# Nanobody design against YhcF

The target is the DNA-binding transcriptional regulator YhcF (GntR family) from Dermacoccaceae.

Target sequence: MFIPQRNAAVAGENAKVFTIDRESAQPTYEQICDQVAEGVRAGDFVVGSKLPTVRGLAADLRIAPGTVAKAYTELERSGLIVTRGRAGTFICAGQDTAAEELERAARELVVRVRRWNPARADVLAVVEQALKQDGIN

Starting nanobody, numbered sequentially along the chain: EVQLVESGGGLVQPGGSLRLSCVGSGRDLSNYYLGWYRQAPGQEPEFLARINMGGRAKYADSVKGRFTISRDLAKSTVYLQMDYLKPEDTAVYYCNAIDFFTGRQAWGQGTQVTVSS

Predicted structure:
Amino acid sequence: MFIPQRNAAVAGENAKVFTIDRESAQPTYEQICDQVAEGVRAGDFVVGSKLPTVRGLAADLRIAPGTVAKAYTELERSGLIVTRGRAGTFICAGQDTAAEELERAARELVVRVRRWNPARADVLAVVEQALKQDGIN
Amino acid sequence: EVQLVESGGGLVQPGGSLRLSCVGSGRDLSNYYLGWYRQAPGQEPEFLARINMGGRAKYADSVKGRFTISRDLAKSTVYLQMDYLKPEDTAVYYCNAIDFFTGRQAWGQGTQVTVSS
Repeated sequence: MFIPQRNAAVAGENAKVFTIDRESAQPTYEQICDQVAEGVRAGDFVVGSKLPTVRGLAADLRIAPGTVAKAYTELERSGLIVTRGRAGTFICAGQDTAAEELERAARELVVRVRRWNPARADVLAVVEQALKQDGIN
Repeated sequence: EVQLVESGGGLVQPGGSLRLSCVGSGRDLSNYYLGWYRQAPGQEPEFLARINMGGRAKYADSVKGRFTISRDLAKSTVYLQMDYLKPEDTAVYYCNAIDFFTGRQAWGQGTQVTVSS
């Protein structure tokens, strides 16, 4: 008879969990930002979902509190979260925020690729393919 | 460190219903995947259901339509409603919590469910 505590990998089999890759060239605070944003897009978080405190998350991940604080500041600047003082930090990706983020992301794409002089149709096709891969219809 | 305690198991006749409860303590469960597994003697553990931080549930095909996972975060409790129980549902049922941010898991001690005529 198996005791589930000895088979932790079985329990986590179909759950996406947060991971920090300390050997990555990507700064740790950006890894935090990206994975929280992905949690929102994947439906793991919804508007009103509460995030851990800065201190709590830093302790749990064994990283500097300043790193988590920087990530939360960036997430708040992009409109995905809001800090409500002692009440905590919450997901707040509303429609206006999502629309503003979409517009900003589209502008960044154009800036990044303009030096390659891509054809309009090619840019649109690549974006459409990316949407299909993520299941956005 | 979250600690989980299951309850609600017991003996039930085929076709009957049971509701399992799992109370968590030590931490707010809002950032956890919460789930149920079962294990019969001599068998591998079986995933049954999981509810994510946003409240969306997933079910194993073997129990879809018969089992319903739900939660009450204010009470730090996750539930498994089991309907139309069959003898093959006989097992020890375990509550599981997976911290989204750390990947750390907690397990309850289990509660026995026996479905017998």

All structures and binding outcomes here are computed predictions, and none comes from an assay.

## 1. M53N

With M53N, the nanobody likely ranks below the starting design as a binder. Its Met53, in CDR2, packs against target Asp44 and Phe45, whereas the mutant has no reliable pose. A shorter, polar asparagine probably cannot replace methionine's nonpolar contact with the phenyl ring. The starting design remains the incumbent.

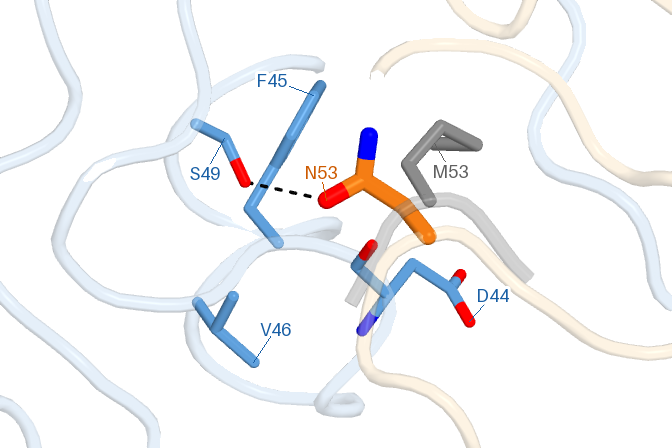
M53N near target Asp44 and Phe45, with the old side chain in gray, the new one in orange and target residues in blue. The close-ups each come from a single predicted structure, whose polar contacts are dashed; the text goes by what most predictions agree on, which may be fewer bonds.

## 2. M53N + F100I

M53N + F100I loosens the predicted hold on the target. The incumbent's Phe100, in CDR3, lies against target Val17, Phe18 and Phe45 and forms a backbone hydrogen bond with Phe18. Isoleucine is hydrophobic but lacks the flat aromatic face. The mutant's pose is uncertain, and since M53N alone already scores poorly, the effect of F100I is unclear.

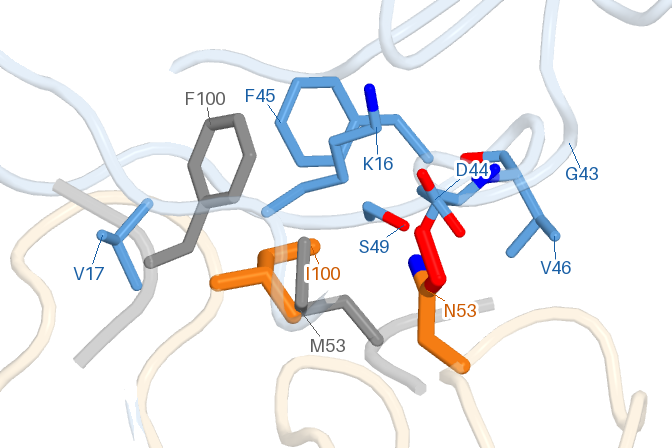
M53N + F100I with target Lys16, Val17, Asp44 and Phe45.

## 3. I98Y

I98Y undermines the modelled interaction. Binder Ile98, in CDR3, only grazes target Ala11, Ala15 and Val17. Tyrosine may be too bulky beside these small side chains, although the mutant cannot be placed reliably enough to tell.

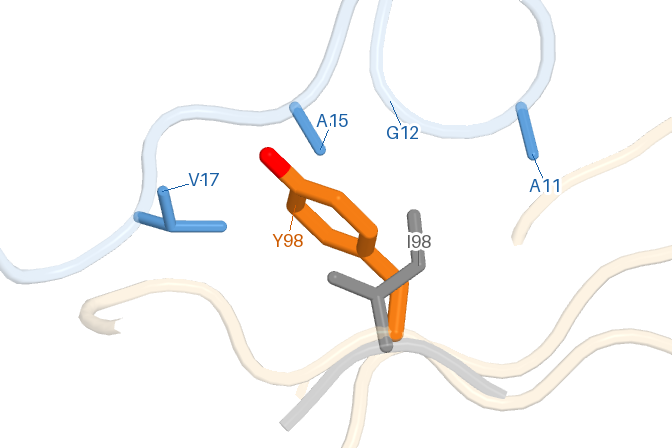
I98Y, overlaid on the earlier design's pose, with target Ala11, Ala15 and Val17.

## 4. D28E + D99N

The mutant modelled here is D28E + D99N, and it appears to enhance binding. In CDR1, Asp28 has no lasting contact, while the longer Glu28 forms a salt bridge with target Lys50. In CDR3, Asp99 sits close to the like-charged target Asp60, while neutral Asn99 just brushes Asp60 and Val17. Binder Arg50 also gains packing on target Glu13.

Added attraction and relieved repulsion are both plausible causes, and this pair does not separate them. The mutant becomes the incumbent.

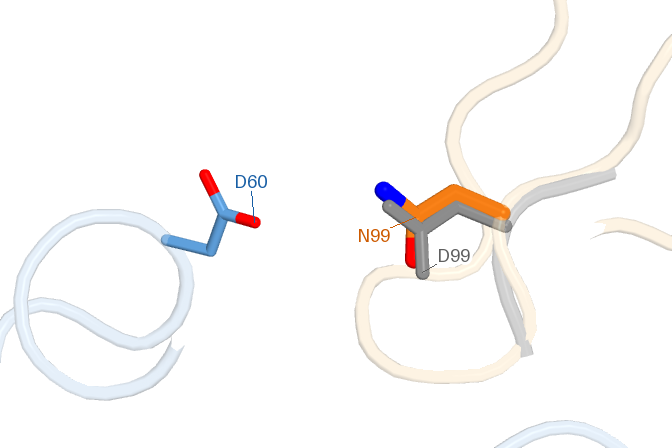
D99N beside target Asp60.

## 5. Q105F

Q105F is predicted to destabilize binding. Gln105, in CDR3, lightly touches target Arg6, Asn7 and Ala8, and Phe105 packs on the latter two. Binder Ile98 gains packing on target Ala11, while binder Arg50 loses its packing on Glu13. These contacts do not clearly explain the decline, and the substitution is dropped.

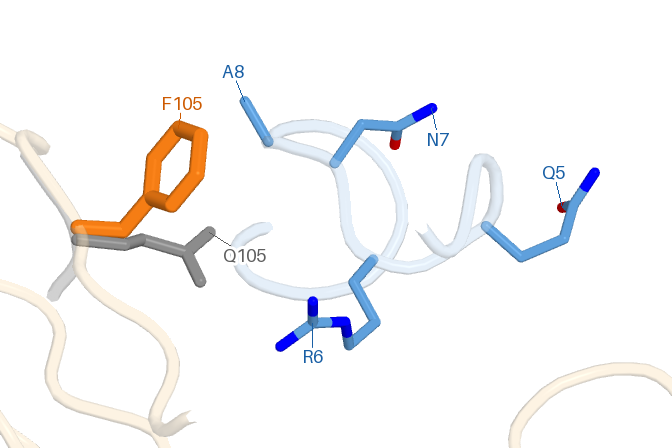
Q105F beside target Arg6, Asn7 and Ala8.

## 6. F101I + G103I

With F101I + G103I included, the binder is expected to underperform the incumbent by a wide margin. Phe101, in CDR3, rests in a hydrophobic patch of target Phe18, Phe45, Pro52 and Leu57, and Gly103 skims target Val17. No dependable pose emerges for the mutant. Isoleucine may fill the patch less well at 101, or restrict the loop at 103, where glycine allows unusual backbone angles.

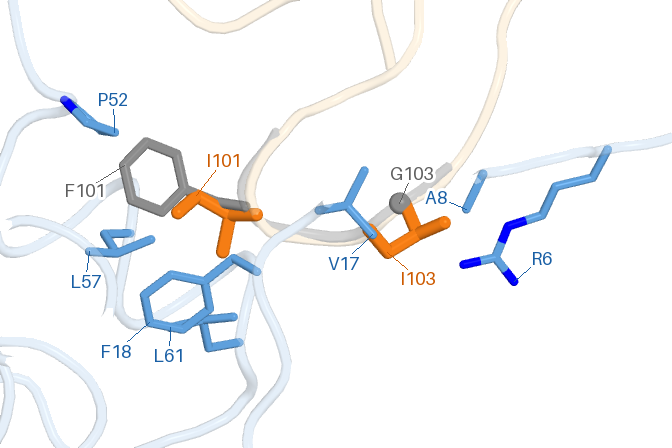
F101I + G103I, overlaid on the earlier design's pose, with target Val17, Phe18, Pro52 and Leu57.

## 7. R50M + N52H

With R50M + N52H, the nanobody likely ranks below the incumbent. In CDR2, Arg50 packs on target Val10 and Glu13, and Asn52 hydrogen-bonds to Asp44 and the backbone of Gly43. Met50 retains only a faint contact with Ala11, and His52 with Asp44. The lost packing, the lost hydrogen bonds or both could account for the result.

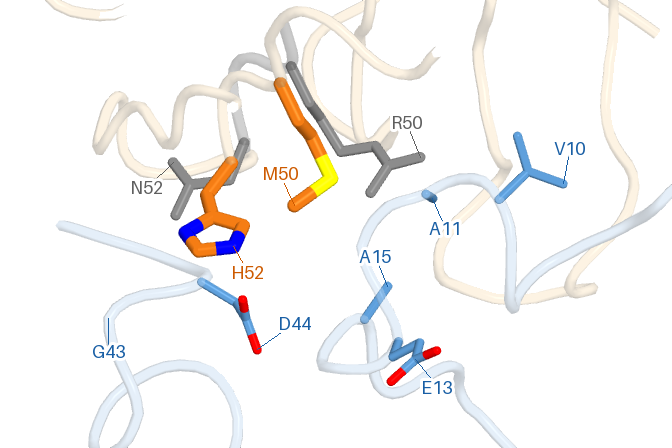
R50M + N52H with target Val10, Ala11, Glu13, Gly43 and Asp44.

## 8. R27G + G54P

R27G + G54P makes the computed hold much looser. Arg27, in CDR1, forms a salt bridge with target Asp60, and Gly54, in CDR2, shares a backbone hydrogen bond with target Asp44. Glycine cannot make the salt bridge, and proline has a constrained backbone with no amide hydrogen to donate. Either could matter, and the mutant has no trustworthy pose.

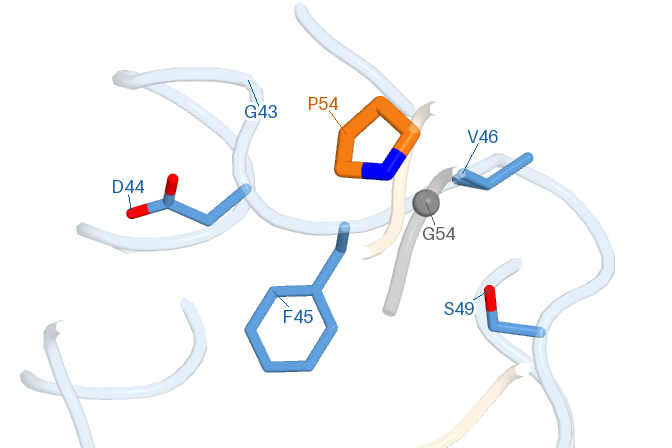
G54P beside target Gly43, Asp44 and Phe45.

## 9. R56K + T102S

R56K + T102S reinforces the predicted interaction. Position 56, in CDR2, has no persistent target contact as either arginine or lysine. In CDR3, Ser102 packs on target Asp60 as Thr102 does. Elsewhere, binder Asn99 gains a hydrogen bond to Asp60, and binder Tyr33 loses its packing on Asp44.

The smaller serine may let Asn99 settle against Asp60, but neither substitution is tested alone. Both carry forward in the new incumbent.

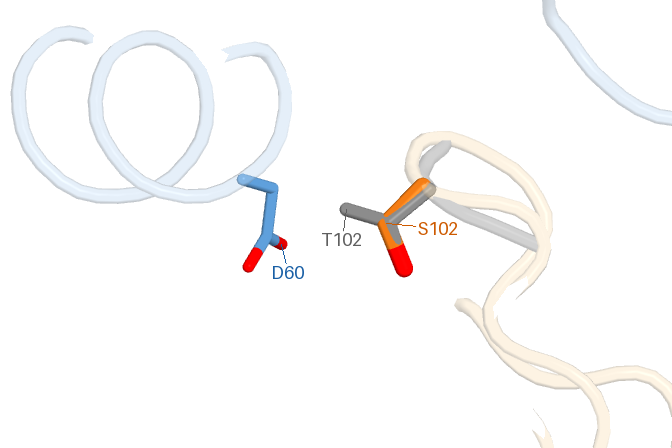
T102S beside target Asp60.

## 10. Y33F + G54L

Modelling Y33F + G54L suggests severely impaired binding. Tyr33, in CDR1, packs on target Ala15 and Lys16 and hydrogen-bonds to Asp44 and the Lys16 backbone. Phenylalanine keeps the ring but lacks the hydroxyl. Leucine adds bulk where binder Gly54 meets the Asp44 backbone. The mutant's placement is uncertain, and either change could be responsible.

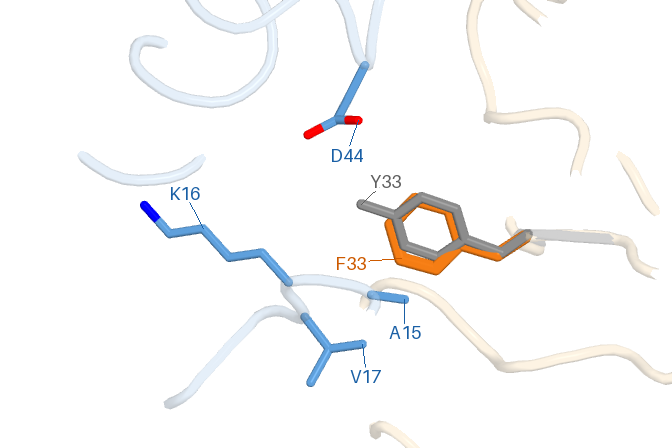
Y33F, overlaid on the earlier design's pose, with target Ala15, Lys16, Val17 and Asp44.

## 11. M53N

On the current incumbent, M53N is predicted to be strongly destabilizing for binding. Binder Met53 still packs on target Asp44 and Phe45, and the asparagine mutant again lacks a reliable pose. The substitutions adopted since the first mutant do not appear to compensate for losing this packing.

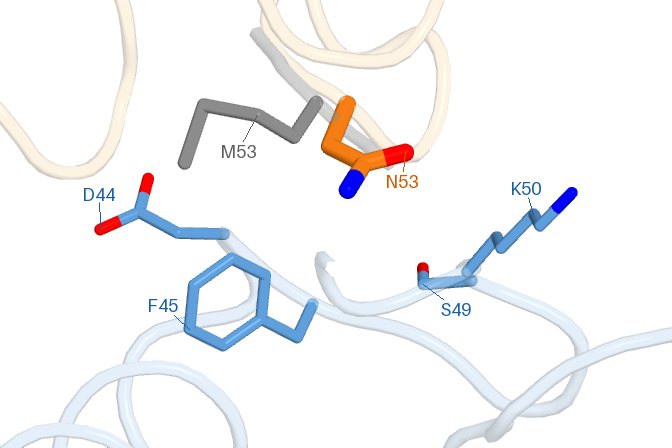
M53N near target Asp44, Phe45, Ser49 and Lys50.

## 12. N31F

With N31F included, the binder is expected to outbind the incumbent by a wide margin. Both Asn31 and Phe31, in CDR1, pack on target Pro52, but an aromatic ring offers proline a broader nonpolar face. Binder Glu28 and Ser30 also gain packing on target Lys50, and Ser30 hydrogen-bonds to its backbone.

The ring probably helps seat this whole stretch of CDR1. The mutant becomes the incumbent.

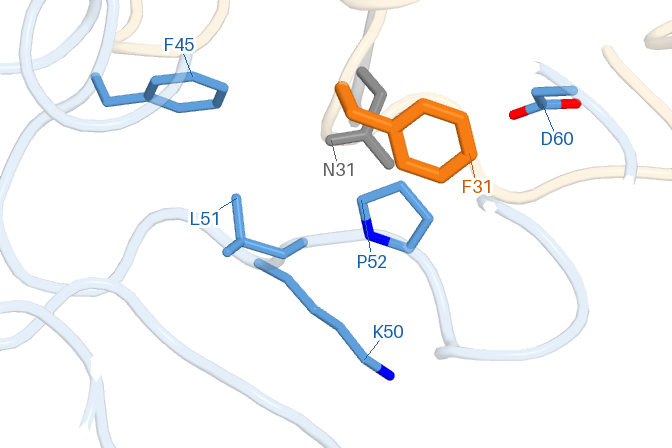
N31F with target Phe45, Lys50, Leu51 and Pro52.

## 13. Y33L + S102D

With Y33L + S102D, the nanobody likely ranks far below the incumbent. Leu33 loses the tyrosine's hydrogen bonds to target Lys16 and Asp44 and only grazes Ala15, Lys16 and Val17. Where Ser102 lightly touches target Asp60 and nearby residues, Asp102 presses a like charge against Asp60. Binder Asn52 also loses its bond to the Gly43 backbone.

Binder Phe47 gains packing on target Glu13, Arg50 a salt bridge with it, and Trp107 packing on Phe2. These gains apparently cannot offset the lost bonds and added repulsion.

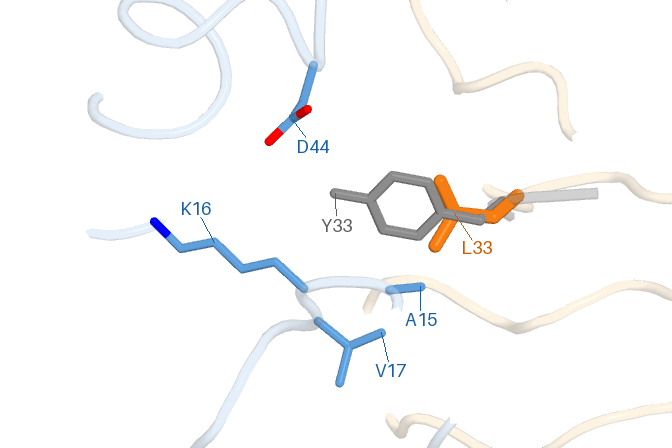
Y33L with target Ala15, Lys16, Val17 and Asp44.

## 14. R104G

R104G loosens the modelled hold. Arg104, in CDR3, hydrogen-bonds to the backbone of target Asp60 but lies near the like-charged target Arg62. Gly104 makes no lasting contact. The hydrogen bond may be worth more than the repulsion costs, or glycine may leave the loop too flexible.

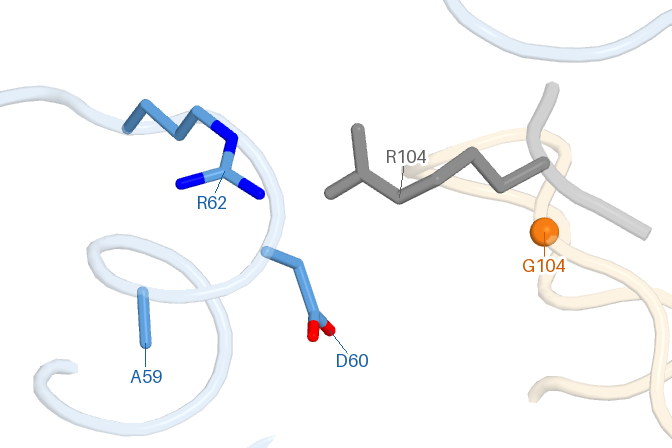
R104G near target Ala59, Asp60 and Arg62.

## 15. F31E + M53R

F31E + M53R greatly undermines the predicted interaction. Binder Phe31 packs on target Pro52, while binder Met53 packs on Asp44 and Phe45 and shares a backbone hydrogen bond with Asp44. The mutant has no dependable pose. Charges probably suit these largely nonpolar contacts poorly, even with target Lys50 and Asp44 nearby, although neither substitution is isolated.

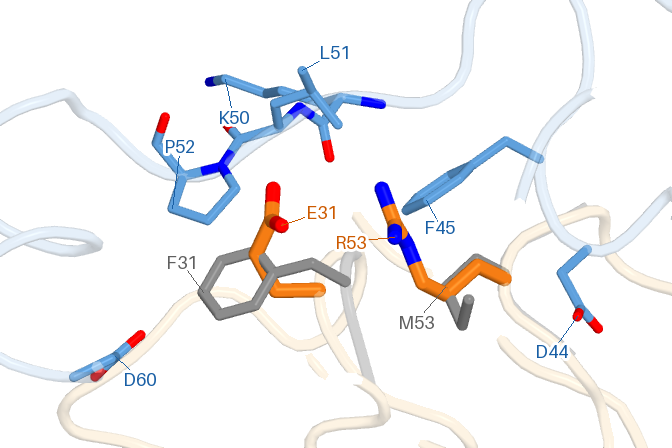
F31E + M53R, overlaid on the earlier design's pose, with target Asp44, Phe45, Lys50 and Pro52.

## Final design

The best design is mutant 12, which carries D28E + N31F + R56K + D99N + T102S. It is predicted to bind far better than the starting design, and its interface is modelled with confidence.

Final sequence: EVQLVESGGGLVQPGGSLRLSCVGSGRELSFYYLGWYRQAPGQEPEFLARINMGGKAKYADSVKGRFTISRDLAKSTVYLQMDYLKPEDTAVYYCNAINFFSGRQAWGQGTQVTVSS

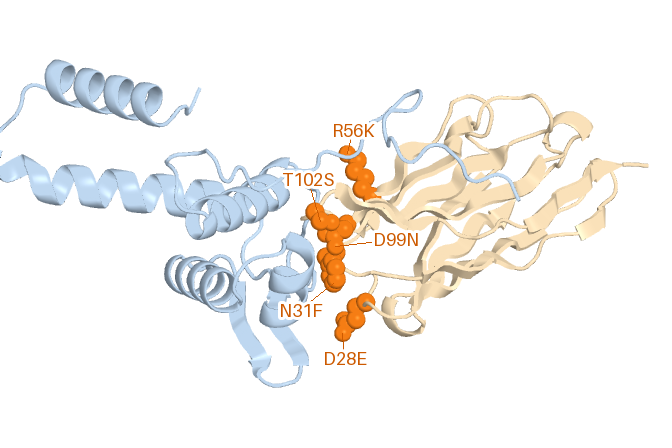
The final complex, with the target in pale blue, the binder in pale orange and side chains that differ from the start as orange spheres.

## What the predictions favor

The predictions favor large nonpolar side chains against the target's hydrophobic surface. Binder Phe31 covers Pro52, while Met53, Phe100 and Phe101 converge on Phe45. Phenylalanine at 31 and methionine at 53 have the most direct support, from single substitutions.

Around target Asp44, the favored binder keeps the hydrogen-bonding Tyr33 and Asn52 and a glycine at 54. Target Lys50 pairs with binder Glu28, and target Asp60 takes positive or neutral polar partners: Arg27, Asn99 and Arg104. Apart from Arg104, the evidence for these comes from paired substitutions.

The models argue against acidic residues at binder positions 99 and 102, near Asp60, and against asparagine at 53 or glycine at 104. They also disfavor tyrosine at 98 and phenylalanine at 105, so a light contact is not necessarily improved by an aromatic ring.